# Side-chain changes in a minibinder designed against a Desulfuromonadales PBS lyase

The starting design was a 69-residue minibinder whose three helices and N-terminal loop lay across a largely helical face of its target, a PBS lyase from Desulfuromonadales.

Target sequence, possibly a single domain of the protein: MSQDRIQALQKILKDPDASVRQAAADSLDALEARGSLQSLIEQLRTGDRGQRIAAVCALEQVQSPGVFVPLLAALKNDDPDLRAAVARVLGSKRHPKTLGALVKALKDPVPGVQAEIIRALSAFSDRRIPACLAPYLKGGDEVALAAIDALAHLGFAEGEPFLLESLGDERSAVRRGAAAALGRLNQ

Starting binder sequence: MEDFFDEDDIEEFAEYIEQMSPPMVRFLVMLFRENFGGDDDDDPHPDGEDDEELRRRLLFRVKKIFREA

Predicted starting complex, target first:
């Protein structure tokens, strides 16, 4: 713990120079965020199920690039509710360098987690995502409908061929979703 | 399906790991062991390892997420 650093920085918040005050404030904010990150990572590592899920949700509010390695580690946790929460947080942050990890996670064995990863992918602005979602249009109902919703939300024209194919799906809910999604695609 | 992984993506995470304090690196190595334990016999407990080796192990685990389903 850098308590001496914190105390010294707090004292110079009163420095007569505005740029020195700003540097001190910025450093104090960074140290606070780092301390919060350490506490949340420890909770994620040693907490019970509810505490681990709460830690993942709290990481969403931490404005530090240091959140991503812990979130990536938790994406492989044996608890599907935790994996789903991680996927949601990664989608909320939308850091481009985490996109590949979410795509790999689509092979999750739990349909609810697959659906949440599909939802998270729809938050990224990458026109390669529709092709990654295409196999999931043939999945079970929850997964297929999530994929249709994601294609519609993304709105990329690259989704059109897959949605056109889904117009022939044996399930009326899939056909209805595909028809609606086609109306939402950009040009 | 296209491969979303390239070396430039890993460079950013390598930089994050390089900037981490040694206690944070150890925490994350332990977190990966707990999430991937039993899947890798070459993942020993981090006690006694130097900081550079732990950072290398942590980066290896991050790369594995992008390269394995």
């Amino acid at each position: 713990m850098s308590q001496d650093r914190i105390q010294a920085l707090q004292k110079i918040l009163k420095d007569p120079d505005a740029s020195v005050r700003q540097a001190a404030a910025d450093s104090l904010d960074a140290l606070e965020a780092r301390g919060s990150l350490q506490s949340l990572i420890e909770q994620l590592r040693t907490g019970d199920r509810g505490q681990r899920i709460a830690a993942v949700c709290a990481l969403e509010q931490v404005q530090s690039p240091g959140v991503f390695v812990p979130l990536l580690a938790a994406l492989k946790n044996d608890d599907p509710d935790l994996r789903a929460a991680v996927a949601r947080v990664l989608g909320s942050k939308r850091h481009p360098k985490t996109l590949g990890a979410l795509v790999k996670a689509l092979k999750d064995p739990v349909p609810g987690v697959q659906a949440e990863i599909i939802r998270a992918l729809s938050a990224f602005s990458d026109r390669r995502i529709p092709a990654c979602l295409a196999p999931y249009l043939k999945g079970g109902d929850e997964v297929a409908l999530a994929a249709i919703d994601a294609l519609a939300h993304l709105g990329f024209a690259e989704g059109e061929p897959f949605l056109l194919e889904s117009l022939g799906d044996e399930r009326s809910a899939v056909r209805r979703g595909a028809a609606a999604a086609l109306g939402r695609l950009n040009q | 399906m296209e491969d979303f992984f390239d070396e430039d993506d890993i460079e950013e995470f390598a930089e994050y790991i390089e900037q981490m304090s040694p206690p944070m690196v150890r925490f994350l190595v332990m977190l990966f062991r707990e999430n991937f334990g039993g899947d890798d016999d070459d993942d020993p407990h981090p006690d006694g390892e130097d900081d550079e080796e732990l950072r290398r192990r942590l980066l290896f685990r991050v790369k594995k997420i992008f390269r394995e389903a």

At the centre of the interface, binder Phe13, Leu28, Leu31, Phe32, Val62, Ile65 and Phe66 covered a nonpolar surface that included target Ile41, Val69, Leu72, Ala73 and Ala101. Around it, binder Glu2, Asp9 and Glu34 formed salt bridges with target Arg128, Lys97 and Arg45, respectively. All structures, and all judgements of whether binding rose, fell or held, were computed rather than measured. Each candidate was made from the running best, initially the starting design, and compared with it.

## Aspartate 8 to phenylalanine

The first candidate changed aspartate 8, which only grazed target Lys97 from the first helix, to phenylalanine. Relative to the running best, it was predicted to bind worse and was dropped. No reliable binding geometry emerged, but losing an acid near a lysine while exposing a hydrophobic ring may have been unfavourable.

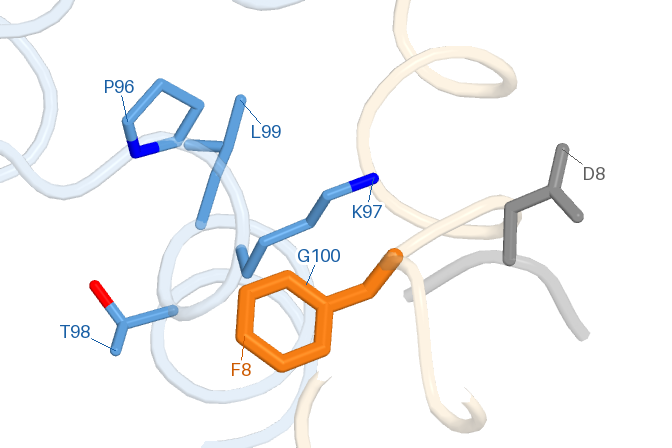
Aspartate 8 (gray) to phenylalanine (orange), laid onto the earlier pose, with target Pro96 to Gly100 in blue. These views use one predicted model apiece and draw its polar contacts as dashes; the discussion ignores those that don't recur across predictions.

## Glutamate 12 to tyrosine and lysine 64 to leucine

Glutamate 12, in the first helix, hydrogen-bonded to target His95 and lay against Lys97, while lysine 64, in the third, had no steady target contact. Their mutation to tyrosine and leucine, respectively, was classified as affinity-enhancing in the prediction, and both were carried forward. Tyr12 kept the glutamate's contacts and also packed against target His95. The ring plausibly buried more surface, although Leu64 might have helped by stabilising its helix, and the two effects were not separated.

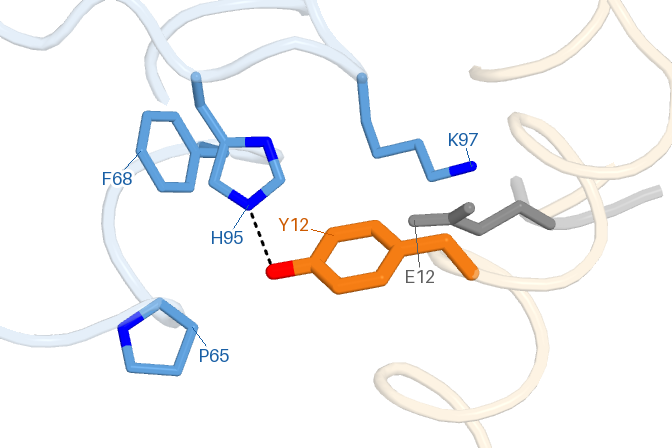
Glutamate 12 to tyrosine, with target Pro65, Phe68, His95 and Lys97.

## Leucine 31 to serine and phenylalanine 32 to valine

In the second helix, leucine 31 touched target Leu44, Arg45, Pro70 and Ala73, and phenylalanine 32 covered target Val69 and Ala73. The predicted effect on binding of changing them to serine and valine was strongly negative, and neither was kept. The candidate could not be placed with confidence, probably because shrinking two central side chains left the nonpolar surface poorly covered.

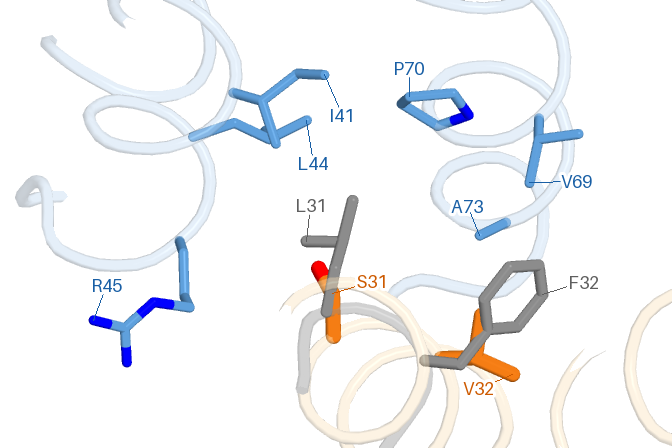
Leucine 31 to serine and phenylalanine 32 to valine, with target Leu44, Arg45, Val69, Pro70 and Ala73.

## Methionine 30 to arginine

Methionine 30, which rested against target Arg45 from the second helix, was mutated to arginine. Compared with the running best, this candidate was expected to bind worse and was set aside. Arg30 still touched target Arg45 but brought two positive charges together, a likely contributor to the loss.

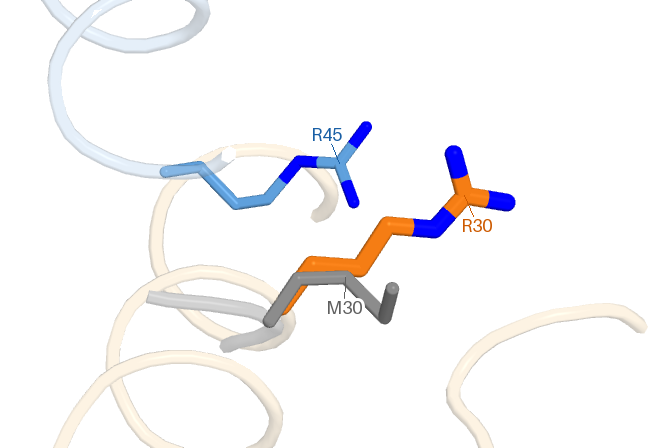
Methionine 30 to arginine, beside target Arg45.

## Asparagine 35 to lysine

Asparagine 35, late in the second helix, contacted target Ala73, Lys76 and Asn77, hydrogen-bonding to the last. Its mutation to lysine was computed to be affinity-reducing and was not retained. Lys35 turned instead to target Arg45, packing against it and bonding to its backbone, near the like charge of target Arg52. Binder Phe36 gained contact with target Ala73, but this apparently did not offset the repulsion and the loss of the amide's interactions.

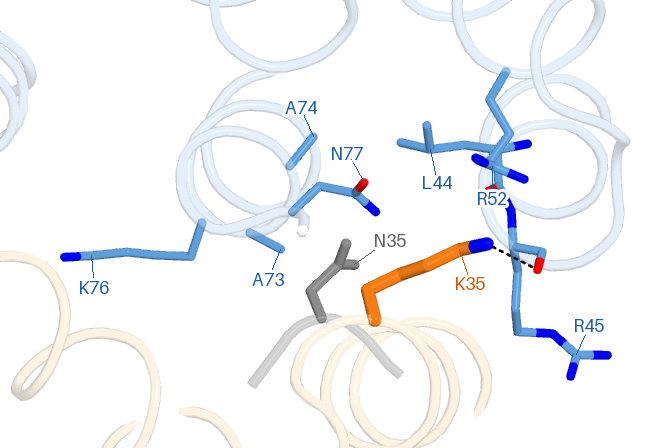
Asparagine 35 to lysine, with target Arg45, Arg52, Ala73, Lys76 and Asn77.

## Phenylalanine 66 to serine

Phenylalanine 66, in the third helix, lay over target Leu72, Gly100 and Ala101. The modelled effect of its mutation to serine on binding was strongly negative, so the phenylalanine stayed. No dependable pose was obtained. Glycine and alanine leave a shallow surface that a broad ring can cover, and serine was presumably too small and polar for it.

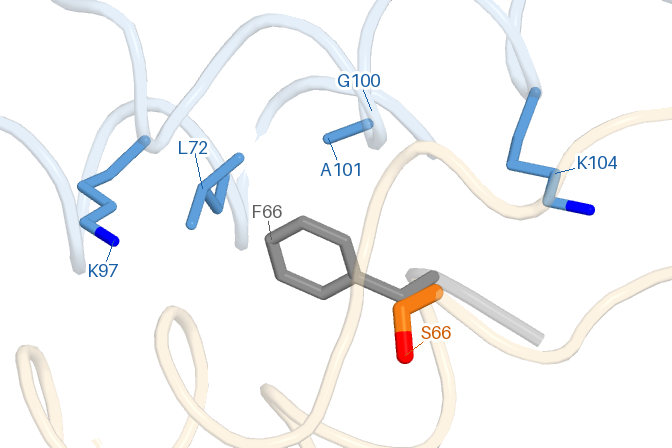
Phenylalanine 66 to serine, with target Leu72, Lys97, Gly100, Ala101 and Lys104.

## Methionine 24 to threonine and isoleucine 65 to valine

This candidate changed methionine 24, which met target Gln38 and Ile41 from the second helix, to threonine, and isoleucine 65, which met target Leu72, Lys76 and Ala101 from the third, to valine. It was predicted to bind better than the running best and replaced it. Thr24 hydrogen-bonded to target Gln38, Val65 still touched target Leu72 and Lys76, and the backbone of binder Glu68 gained a hydrogen bond to that lysine. The new bonds may have outweighed the reduced packing, but neither mutation could be credited alone.

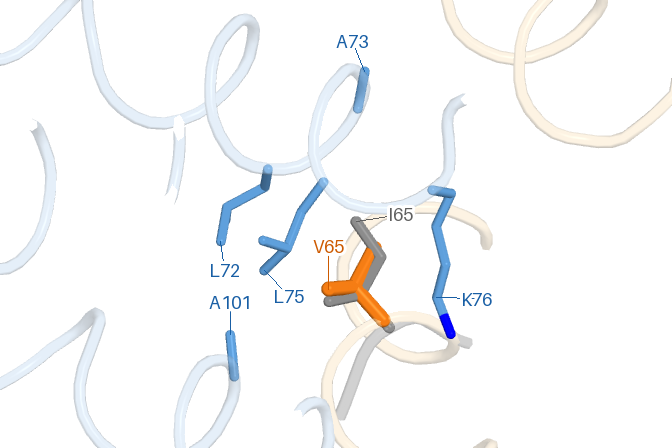
Isoleucine 65 to valine, with target Leu72, Ala73, Leu75, Lys76 and Ala101.

## Arginine 67 to histidine

Arginine 67, in the third helix, scarcely reached target Lys104. Its mutation to histidine was classified computationally as affinity-neutral, and the arginine was retained. His67 made equally marginal contact, suggesting that the position contributed little to the interface.

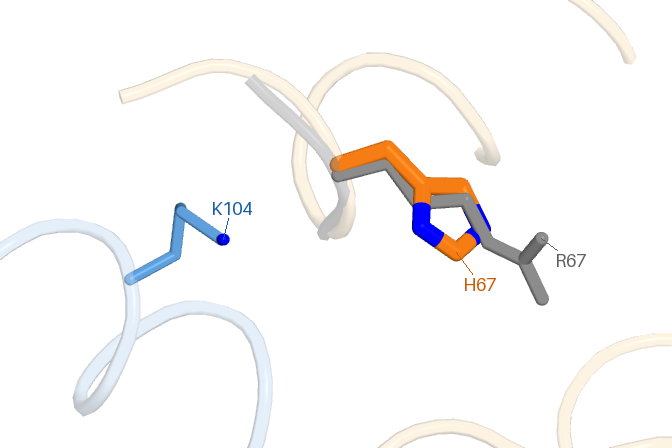
Arginine 67 to histidine, near target Lys104.

## Leucine 28 to proline

Leucine 28 sat midway along the second helix, against target Ile41, Val69 and Pro70. The predicted effect of its mutation to proline on binding was large and negative, and the candidate was discarded. Its position on the target was uncertain. Proline lacks the backbone amide hydrogen that a helix needs, so it probably distorted the helix while removing a central contact.

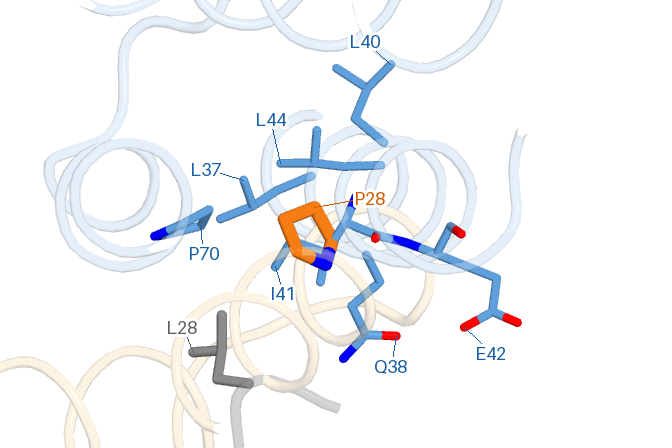
Leucine 28 to proline, laid onto the earlier pose, with target Gln38, Ile41, Leu44 and Pro70.

## Methionine 20 to tyrosine

Methionine 20, which touched target Val69 from the loop after the first helix, was mutated to tyrosine. Relative to the running best, the candidate was expected to bind better and was carried forward. Tyr20 packed against target Gly66 and Val69 and hydrogen-bonded to the glycine's backbone, while several contacts shifted elsewhere. Glycine leaves its backbone accessible, which probably suited a ring tipped with a hydroxyl.

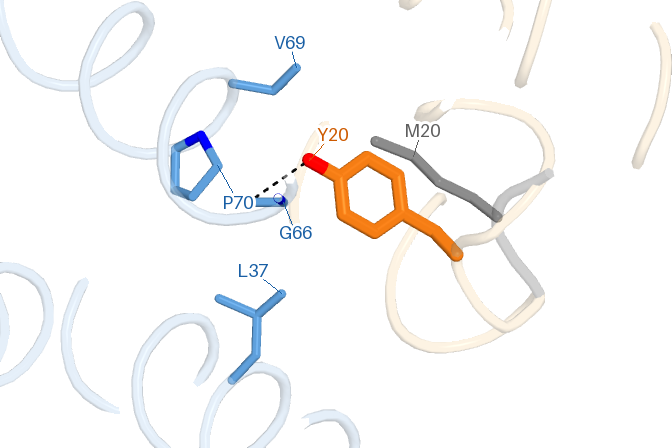
Methionine 20 to tyrosine, with target Leu37, Gly66, Val69 and Pro70.

## Proline 23 to serine

Proline 23, early in the second helix, only brushed target Gln38. Its mutation to serine was predicted to be affinity-neutral and was not adopted. Ser23 did hydrogen-bond to that glutamine, but a peripheral bond competes with water and may have yielded little net gain.

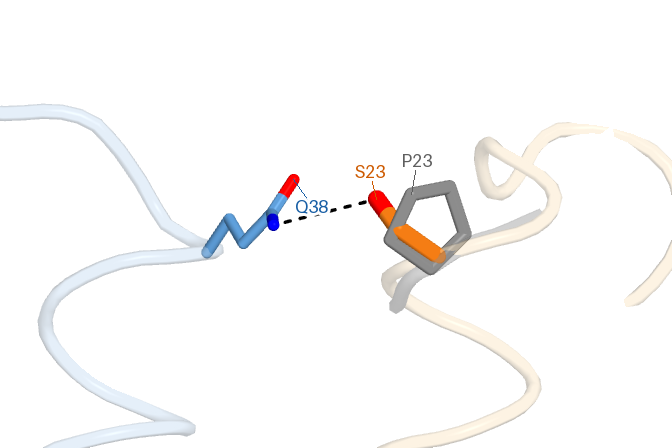
Proline 23 to serine, beside target Gln38.

## Leucine 58 to phenylalanine

Leucine 58 contacted target Val69 from the third helix. The computed effect on binding of changing it to phenylalanine was strongly negative, and the leucine remained. No trustworthy arrangement of the complex was found. Since both residues are hydrophobic, shape was the likelier problem, with the rigid ring perhaps crowding its neighbours.

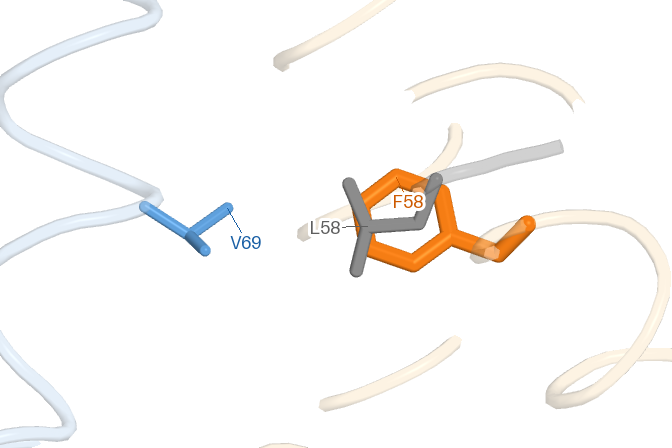
Leucine 58 to phenylalanine, beside target Val69.

## Methionine 30 to tryptophan

Methionine 30, still lying against target Arg45, was next mutated to tryptophan. The candidate was predicted to bind far worse than the running best and was dropped. Trp30 kept the arginine contact, but binder Met1 lost target Val103 and Cys132, and binder Leu28 lost target Val69. The bulky ring may have shifted the binder, although the local contacts did not explain so large a loss.

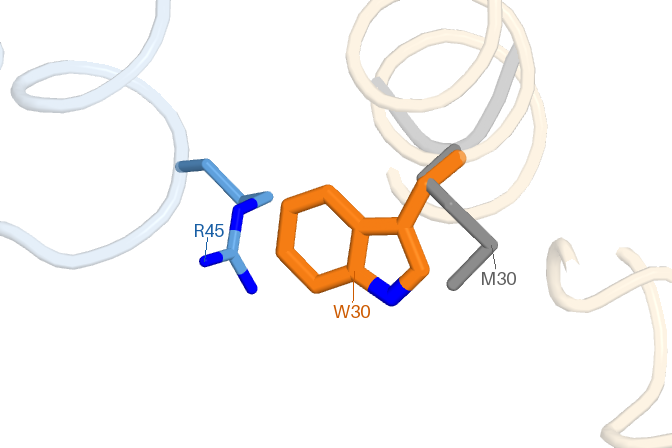
Methionine 30 to tryptophan, beside target Arg45.

## Tyrosine 20 to histidine

Tyrosine 20 covered target Gly66 and Val69 and bonded to the glycine's backbone. Its mutation to histidine was classified as strongly affinity-reducing in the prediction, so the tyrosine stayed. The binding mode was left unresolved. The shorter, more polar ring probably supplied neither tyrosine's reach nor the nonpolar packing that both tyrosine and methionine had offered.

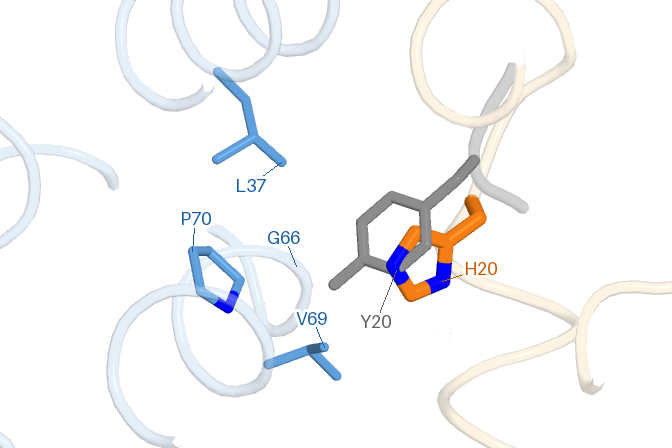
Tyrosine 20 to histidine, laid onto the earlier pose, with target Leu37, Gly66, Val69 and Pro70.

## Methionine 30 to glutamine and leucine 58 to tyrosine

Methionine 30 and leucine 58, which touched target Arg45 and Val69 respectively, were changed to glutamine and tyrosine. Their predicted joint effect on binding was strongly negative, and both were discarded. The complex could not be modelled confidently. The result was consistent with a ring fitting poorly at binder position 58, though the glutamine may also have contributed.

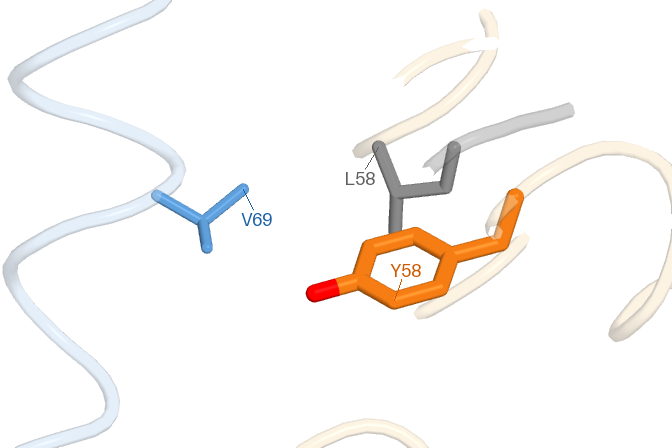
Leucine 58 to tyrosine, beside target Val69.

## Tyrosine 16 to glutamate

Tyrosine 16, which leaned on target Pro65 from the first helix, was mutated to glutamate. Relative to the running best, the candidate was predicted to bind better and was adopted. Glu16 kept the proline contact, and the backbone of binder Glu68 again bonded to target Lys76, while binder Phe36 and Val65 lost target Ala73 and Ala101, respectively. These contacts did not readily explain the gain, although added negative charge may have suited a site bordered by lysines and arginines.

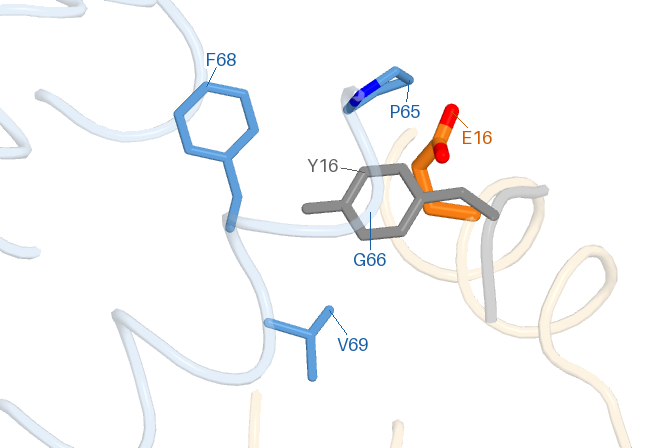
Tyrosine 16 to glutamate, with target Pro65, Gly66, Phe68 and Val69.

## Methionine 30 to arginine alongside Glu16

Methionine 30, still in contact with target Arg45, was changed to arginine in the updated running best. The mutation was again computed to be affinity-reducing and was not kept. Arg30 once more lay against the target arginine, and new contacts from binder Glu16 to target Gly66 and Phe68 came with losses elsewhere. The recurrence supported charge repulsion as one cause.

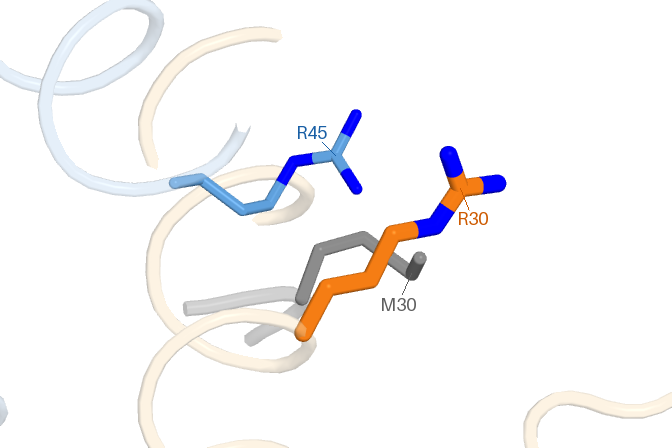
Methionine 30 to arginine, with target Arg45.

## The resulting design and the preferences of the target

The best design overall was the candidate that introduced Glu16, which also carried Tyr12, Tyr20, Thr24, Leu64 and Val65. It was predicted to bind far better than the starting design, with a confidently modelled interface.

Final binder sequence: MEDFFDEDDIEYFAEEIEQYSPPTVRFLVMLFRENFGGDDDDDPHPDGEDDEELRRRLLFRVKLVFREA

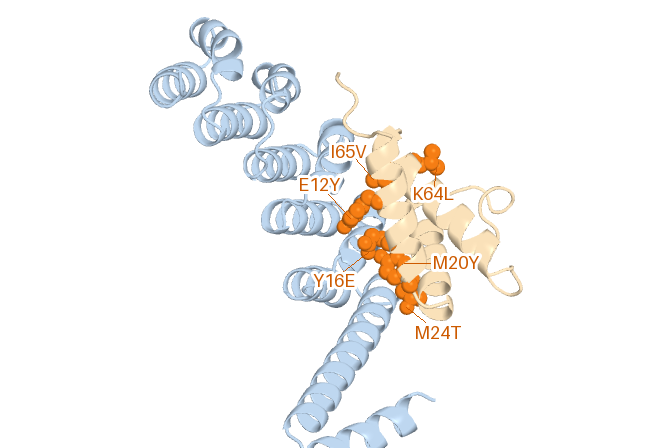
The final complex, with the target in pale blue, the binder in pale orange and side chains that differ from the start as orange spheres.

The predictions favoured a hydrophobic centre, with binder Leu28, Leu31, Phe32 and Leu58 over the target surface around Val69 and Ala73, and binder Phe66 over target Leu72, Gly100 and Ala101. Around this centre they favoured tyrosine at binder position 20, reaching the backbone of target Gly66, asparagine at 35 beside target Asn77, flexible, uncharged methionine at 30, and glutamate at 16. Tyr12 with Leu64, and Thr24 with Val65, were supported only as pairs, while binder positions 23 and 67 tolerated the changes tried.

The predictions disfavoured shrinking the binder's central side chains, placing proline at 28, substituting histidine at 20, and introducing aromatic rings at 8, 30 or 58. They likewise argued against positive charge at binder positions 30 and 35, where the target presented arginines of its own.